Q: How does a binder cover a largely helical surface rich in leucines while also accommodating the charged and polar side chains among them? That is the problem at this site on an HTH merR-type domain-containing protein from Pseudomonadota.

The target sequence is: MTKQQFLTNAGVEVQTLEFWIEQQWLIPEQTATDMNFSDTDVARAHLIRDLKGDLGVNDEGIDVILHLVDQLHGLRRAFEQLQDDLQRPPSR

The starting minibinder is: SRRRLRRYERRLKRRFLRRFRRDRRGIRRNLRRLGSLIADRLRRAEDAPGEEAEKLLRSAADMAKALTFLKEGVEEFDKRIEKTVSKID

A model of the two together, with the target as the first chain:
Amino acid sequence: MTKQQFLTNAGVEVQTLEFWIEQQWLIPEQTATDMNFSDTDVARAHLIRDLKGDLGVNDEGIDVILHLVDQLHGLRRAFEQLQDDLQRPPSR
Amino acid sequence: SRRRLRRYERRLKRRFLRRFRRDRRGIRRNLRRLGSLIADRLRRAEDAPGEEAEKLLRSAADMAKALTFLKEGVEEFDKRIEKTVSKID
């Protein structure tokens, strides 16, 4: 989705988005002409807003928590791949 | 053959366990960092005026809820992994 569509769907102001990209809390896919945002980026934006607004977590805490979430998601995906590979051995 | 399949599965599990052990060290490090941020807020609350102390205590409590949720997720994930791959050892 475009930047404008993302701002609308996530309920985020442009200046806030620019700050989050600067902090590398969001890493949208860049093309030669524009930034592209995914549904994962929207979900991540909601998480960041919840951490700042509902839980009062400061920027340092947000950074640590986002790293933890990314590490856990990566492990979960790798474990799911292991389970799939164990159920579907390769053909010769 | 069944022997070749068992070697393949053992290799997959060992490869995954190496990644898991590495990533778990990083996760534990970041959980300690979050715990240190909470502890810092608690220490600052001891020296702060009443209204500021209450804000610091509320912030620490909210971060502790996040920390507890993350720790529980890691523990459940550890149990699932050990159940699936325990047959290697």

A: The binder meets that surface with two helices. Each candidate is compared with the template, meaning the best design so far, and replacements are always in the binder. All structures and outcomes here are computed predictions, with no laboratory measurement behind them.

Q: What happens with F16I and L34V, both in the first helix?

A: Predicted binding is far weaker. In the template, F16 lies against target A78, F79 and L82, and L34 meets target I65. The candidate has no reliable bound arrangement, so its contacts are unknown. Smaller, beta-branched side chains may fill these spaces poorly, but neither replacement can be blamed alone.

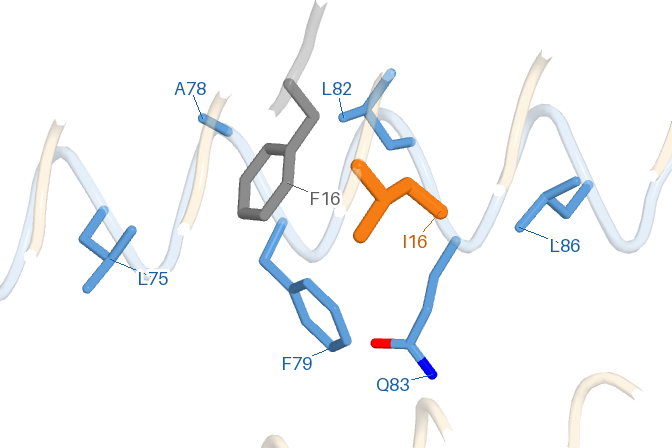
F16I, with the old side chain gray, the new one orange, and target residues including A78, F79 and L82 blue. Throughout, dashed lines are the polar contacts of just the one model drawn; the discussion ignores those that don't recur across predictions.

Q: And F16H by itself?

A: It is predicted to be damaging. The binder's placement again becomes uncertain. Histidine keeps a ring but is smaller and more polar, which suggests that the patch around target F79 and L82 prefers a broad nonpolar partner.

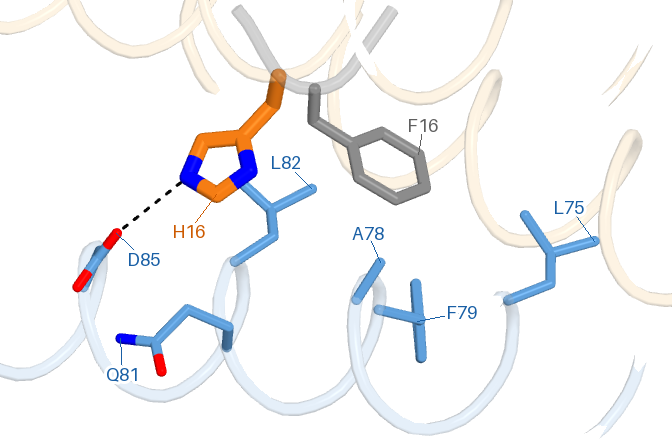
F16H beside target A78, F79 and L82.

Q: What about N30L, further along that helix?

A: Predicted affinity is essentially unchanged. N30 touches target L68 and hydrogen-bonds to target Q71, whereas leucine rests against target H67 and L68. The added nonpolar contact may offset the lost bond. The template keeps asparagine.

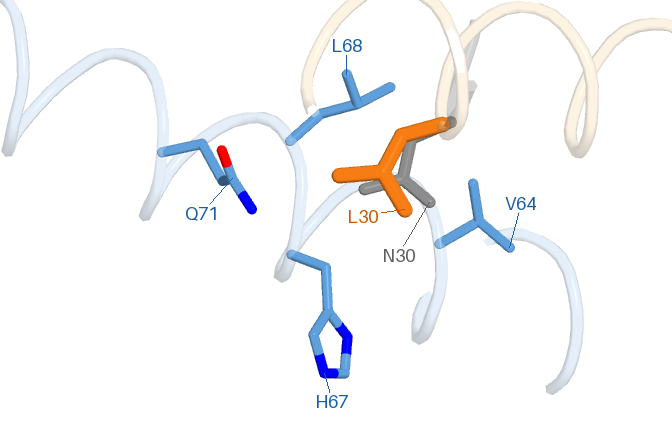
N30L near target H67, L68 and Q71.

Q: How does G26R fare together with D62S, in the second helix?

A: The pair is predicted to be tolerated, and is not kept. Position 26 only grazes target Q71 either way, and serine retains aspartate's contact with target L55. Binder R33 gains a salt bridge to target E60 and binder M63 reaches target V57, while binder I27 loses target L72.

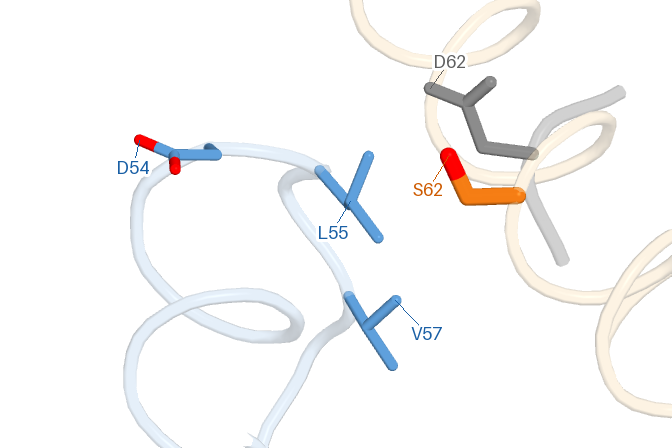
D62S with target D54, L55 and V57.

Q: What do L34A and S59N do, one in each helix?

A: This candidate comes out behind in the prediction. Beforehand, L34 contacts target I65 and S59 brushes target G56; afterwards, no dependable complex emerges. Both candidates that shorten L34 lose ground, hinting that its reach matters, although each carries another replacement.

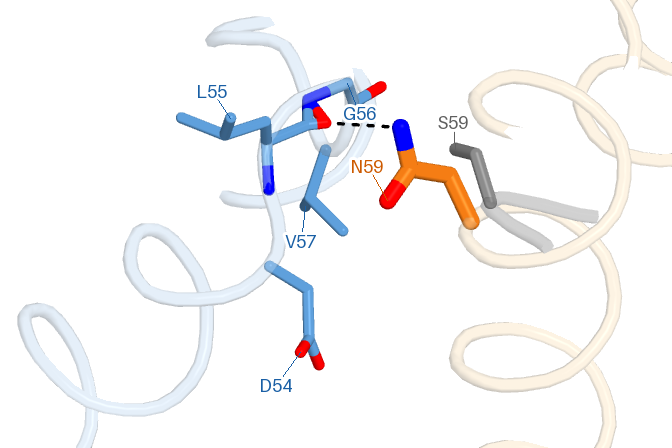
S59N near target L55, G56 and V57.

Q: And L31W, in the first helix?

A: Predicted affinity is lower. Leucine sits against target L68, while the tryptophan candidate cannot be placed with confidence. The large indole ring may simply not fit there.

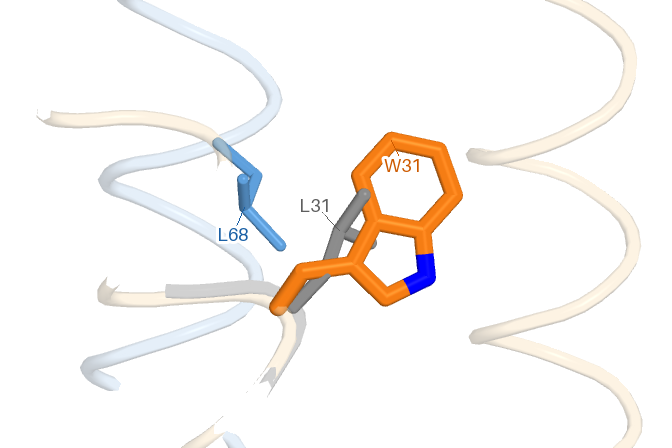
L31W next to target L68.

Q: What does M63L do in the second helix?

A: Predicted binding stays about level. Leucine meets target V57 more fully than methionine does, but binder L37 loses contact with target E60. These shifts may cancel, and methionine stays.

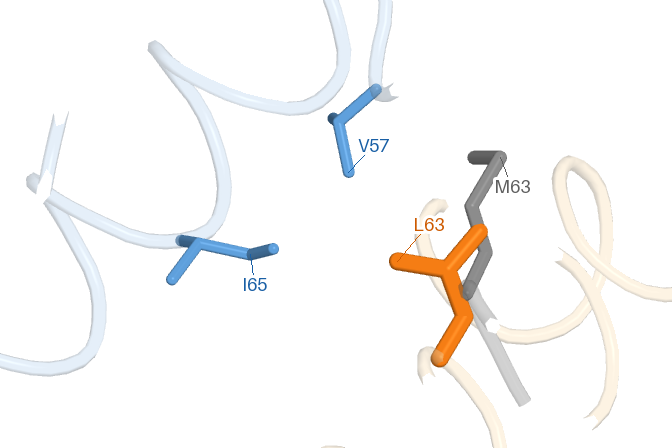
M63L with target V57 and I65.

Q: How about F20Y with R41N, both in the first helix?

A: Together they are predicted to be advantageous, and both enter the template. Tyrosine adds a hydroxyl while preserving the ring's contact with target L75. R41 skims the target loop at G56 and N58, and the shorter, neutral asparagine skims only N58. These similar contacts do not explain the gain or show which replacement supplies it.

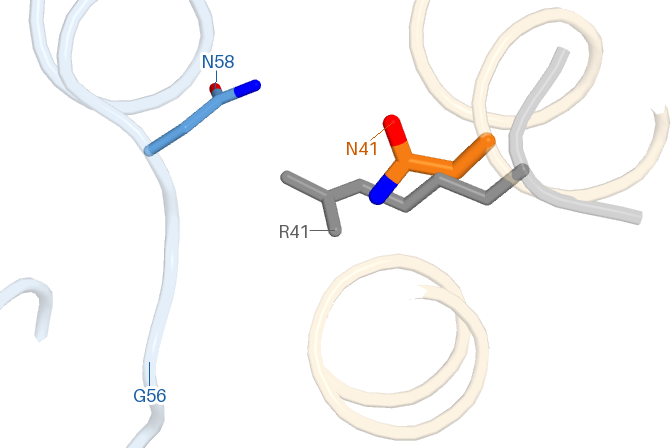
R41N beside target G56 and N58.

Q: What follows from T84I, late in the second helix?

A: It makes little predicted difference and is set aside. Threonine and isoleucine both lean on target F79, so a more hydrophobic side chain apparently adds little here.

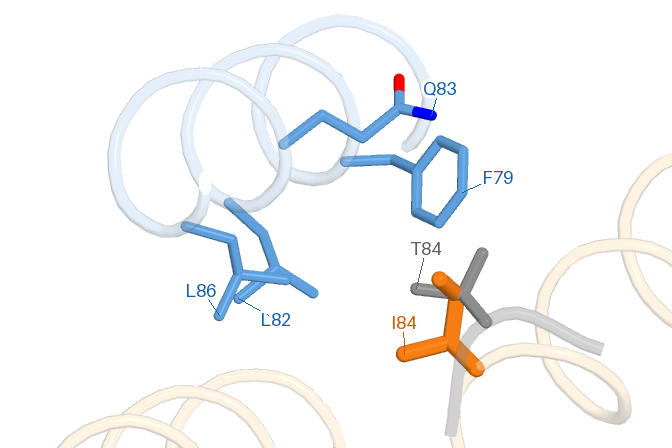
T84I near target F79, L82 and L86.

Q: And Y8R, early in the first helix, with S59V?

A: The candidate ties with the template in the prediction, so neither is retained. Arginine keeps tyrosine's contact with target P90 and adds hydrogen bonds to the target backbone at D85 and R88. Valine gives up the hydrogen bond that S59 now makes to the backbone of target G56, and binder L5 loses target P89. Gains and losses plausibly balance.

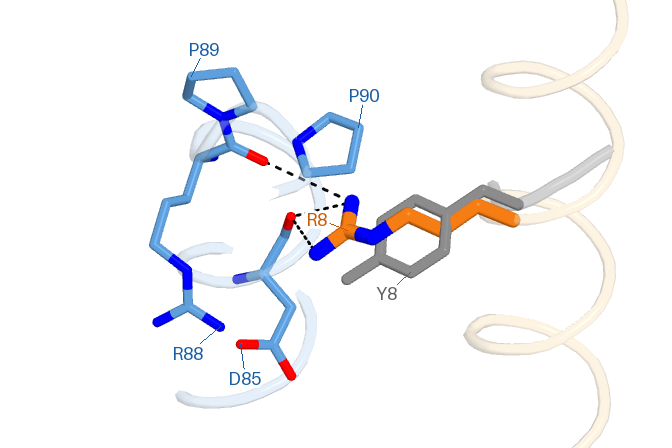
Y8R with target D85, R88, P89 and P90.

Q: What does I27L do in the middle of the first helix?

A: The candidate is predicted to bind more weakly. Isoleucine contacts target L68, Q71 and L72; leucine keeps the latter two but trades L68 for L75. Binder L37 also gains target V64. Since the two side chains are isomers, the likely issue is shape, with isoleucine's branching better suited to this spot.

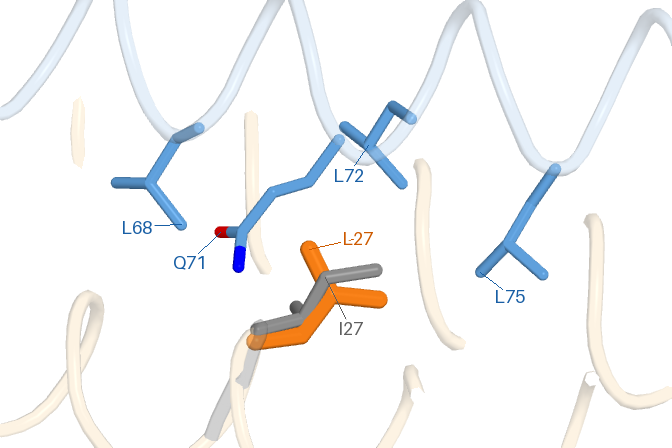
I27L among target L68, Q71, L72 and L75.

Q: What about L37N in the first helix and L70V in the second?

A: They are predicted to be damaging. Position 37 still meets target E60, and position 70 target L68. Binder R19 even gains a hydrogen bond to the backbone of target G74, and binder R33 a salt bridge to target D63. Reduced nonpolar bulk at either replaced position may outweigh these additions.

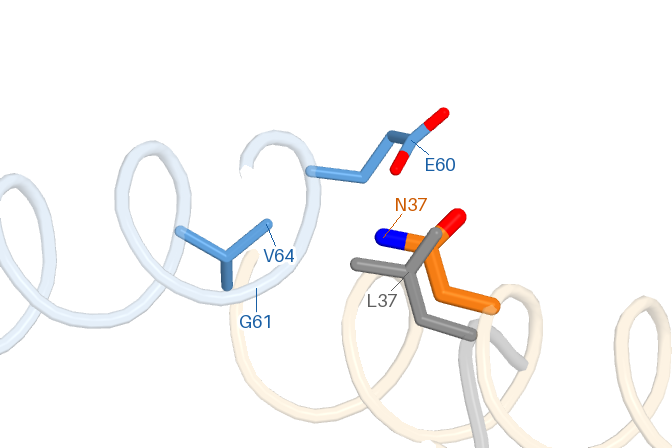
L37N near target E60, G61 and V64.

Q: How does A66V fare in the second helix?

A: Predicted binding is stronger, and V66 joins the template. Both alanine and valine contact target I65. Valine's extra carbons probably fill the space against that hydrophobic side chain more completely, and here the gain belongs to a single replacement.

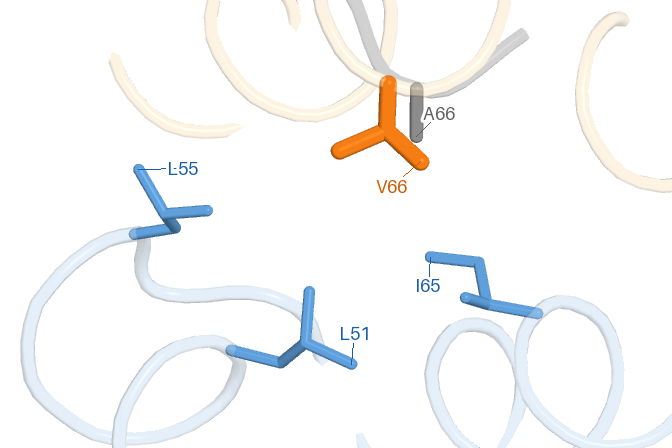
A66V with target L51, L55 and I65.

Q: And L37I combined with F77W, in the second helix?

A: Predicted affinity hardly moves, so the template stands. Isoleucine keeps target E60 and adds target V64. Tryptophan retains phenylalanine's contacts with target R76 and F79 but loses target L75, as does binder D23. The larger ring brings no evident benefit in this pairing.

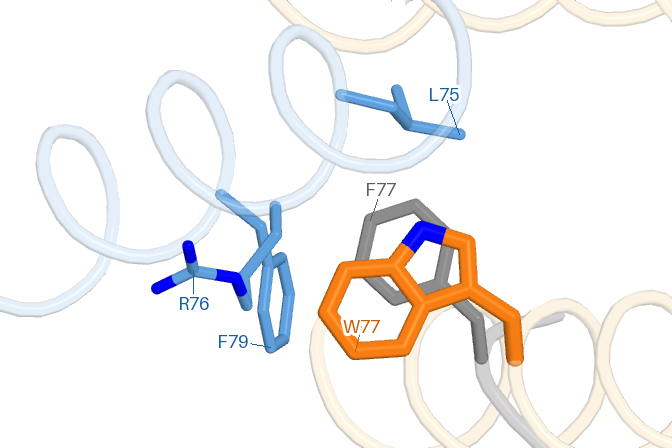
F77W beside target L75, R76 and F79.

Q: What comes of Y8L with D62F?

A: They are predicted to be tolerated, without being carried forward. Position 8 shifts from target P90 to P89, and phenylalanine reaches target L51 as well as L55. Binder R33 gains a salt bridge to target D63, but binder L34 loses target I65, so extra contact in one place may cost contact in another.

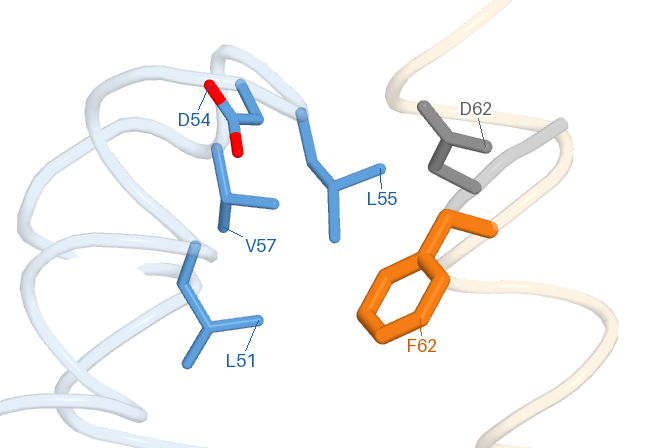
D62F near target L51, L55 and V57.

Q: And D62G with G73E, both in the second helix?

A: This candidate comes out far ahead in the prediction and becomes the template. Where aspartate rests on target L55, glycine only grazes L55 and V57. G73 has no consistent partner, and glutamate just brushes target R76. Elsewhere, binder L12 takes over target L86 from binder K13, binder L37 gains target V64, and binder N41 hydrogen-bonds to target N58.

Removing the side chain at 62 may let the binder settle closer, and glutamate may steady the helix better than glycine at 73. Neither replacement appears alone, so the credit cannot be divided.

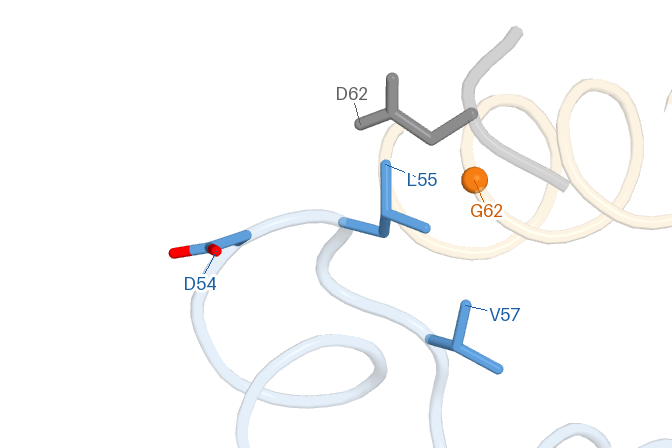
D62G beside target D54, L55 and V57.

Q: What does F77I do?

A: Predicted binding is much the same, and F77 remains. Isoleucine holds target L75 and F79 but drops R76. Binder I81 gains target L75, binder D23 loses it, and binder I27 loses target L72. An aromatic ring seems optional at this position.

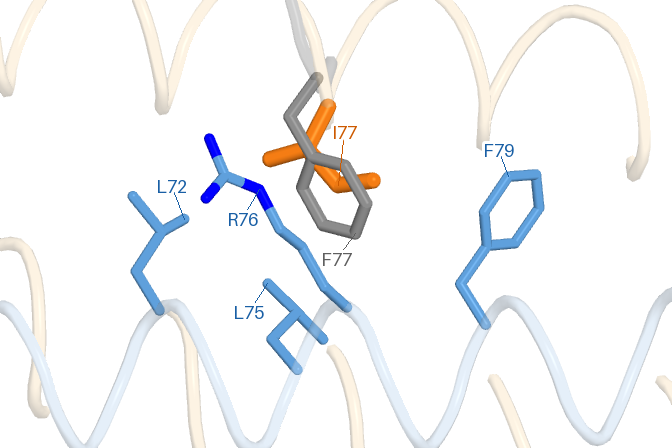
F77I among target L75, R76 and F79.

Q: How about E9I, early in the first helix, with G62I?

A: Predicted affinity is lower. Position 9 keeps target L86, and I62 presses on target L55 and V57, which glycine scarcely reaches. However, binder L5 and Y8 lose target P89, and binder L12 loses target L86. The binder may be sitting differently, but E9I could be responsible, especially as the earlier candidate with bulky F62 holds level.

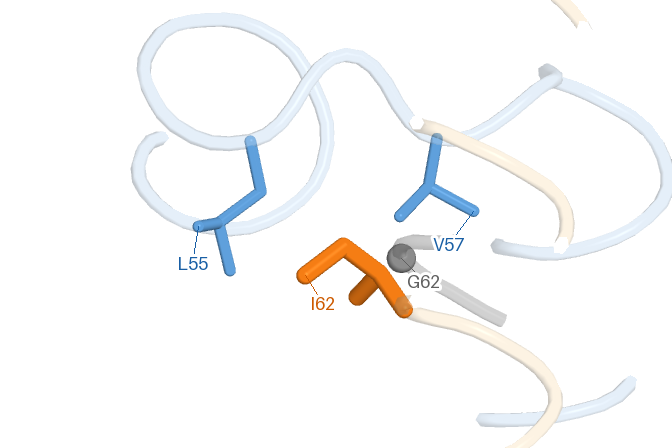
G62I with target L55 and V57.

Q: And the charge reversal R80E, in the second helix?

A: It is predicted to be neutral and is not adopted. Glutamate keeps arginine's contact with target F79 and adds a salt bridge to target R76. The cost of drawing charged groups away from water may cancel that attraction.

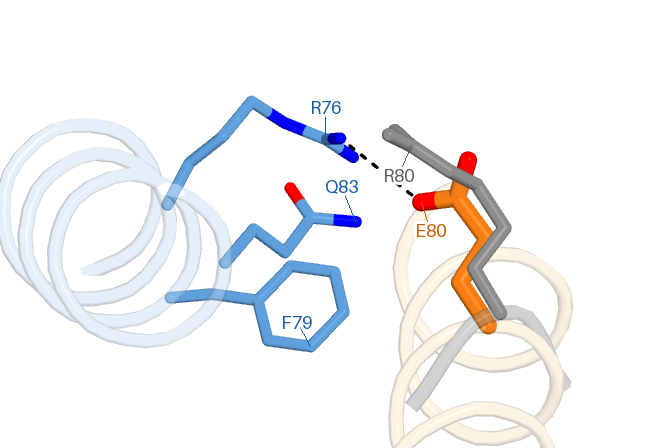
R80E near target R76, F79 and Q83.

Q: Which design is best overall?

A: The template carrying F20Y, R41N, D62G, A66V and G73E, which is predicted to bind far more tightly than the start, with a confidently modelled interface.

Its sequence is: SRRRLRRYERRLKRRFLRRYRRDRRGIRRNLRRLGSLIADNLRRAEDAPGEEAEKLLRSAAGMAKVLTFLKEEVEEFDKRIEKTVSKID

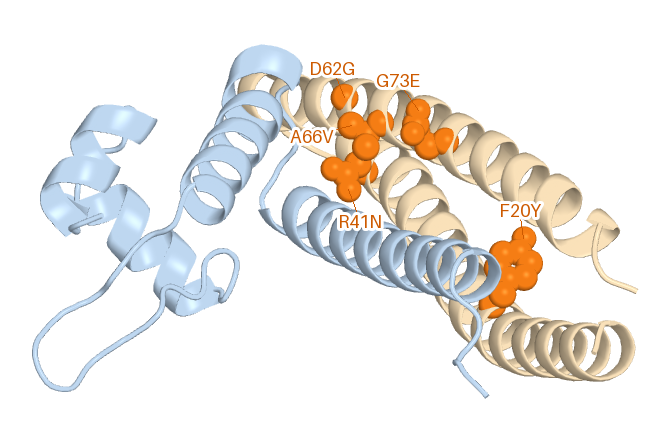
The whole final complex, with the target pale blue, the binder pale orange, and side chains that differ from the start as orange spheres.

Q: What does this target want from a binder, then?

A: The predictions favor a closely fitted hydrophobic face. On the binder's first helix, that means phenylalanine at 16 against target A78, F79 and L82, isoleucine at 27 against target Q71 and L72, and leucine at 31 against target L68. Leucines at 34, 37 and 70 also look worth keeping, though that evidence comes from paired replacements. On the second helix, valine is preferred to alanine at 66, facing target I65, while position 77 accepts several hydrophobic shapes against target F79.

They also favor two pairs in the binder: Y20 with N41, and G62 with E73. At the polar edge of the best design, binder N41 and S59 hydrogen-bond to target N58, and binder R44 forms a salt bridge with target E60.

The predictions argue against histidine at 16, tryptophan at 31, leucine at 27, and isoleucines at 9 and 62 together. They also give little reason to add a salt bridge or hydrogen bond for its own sake, since several candidates gain one without any rise in predicted affinity.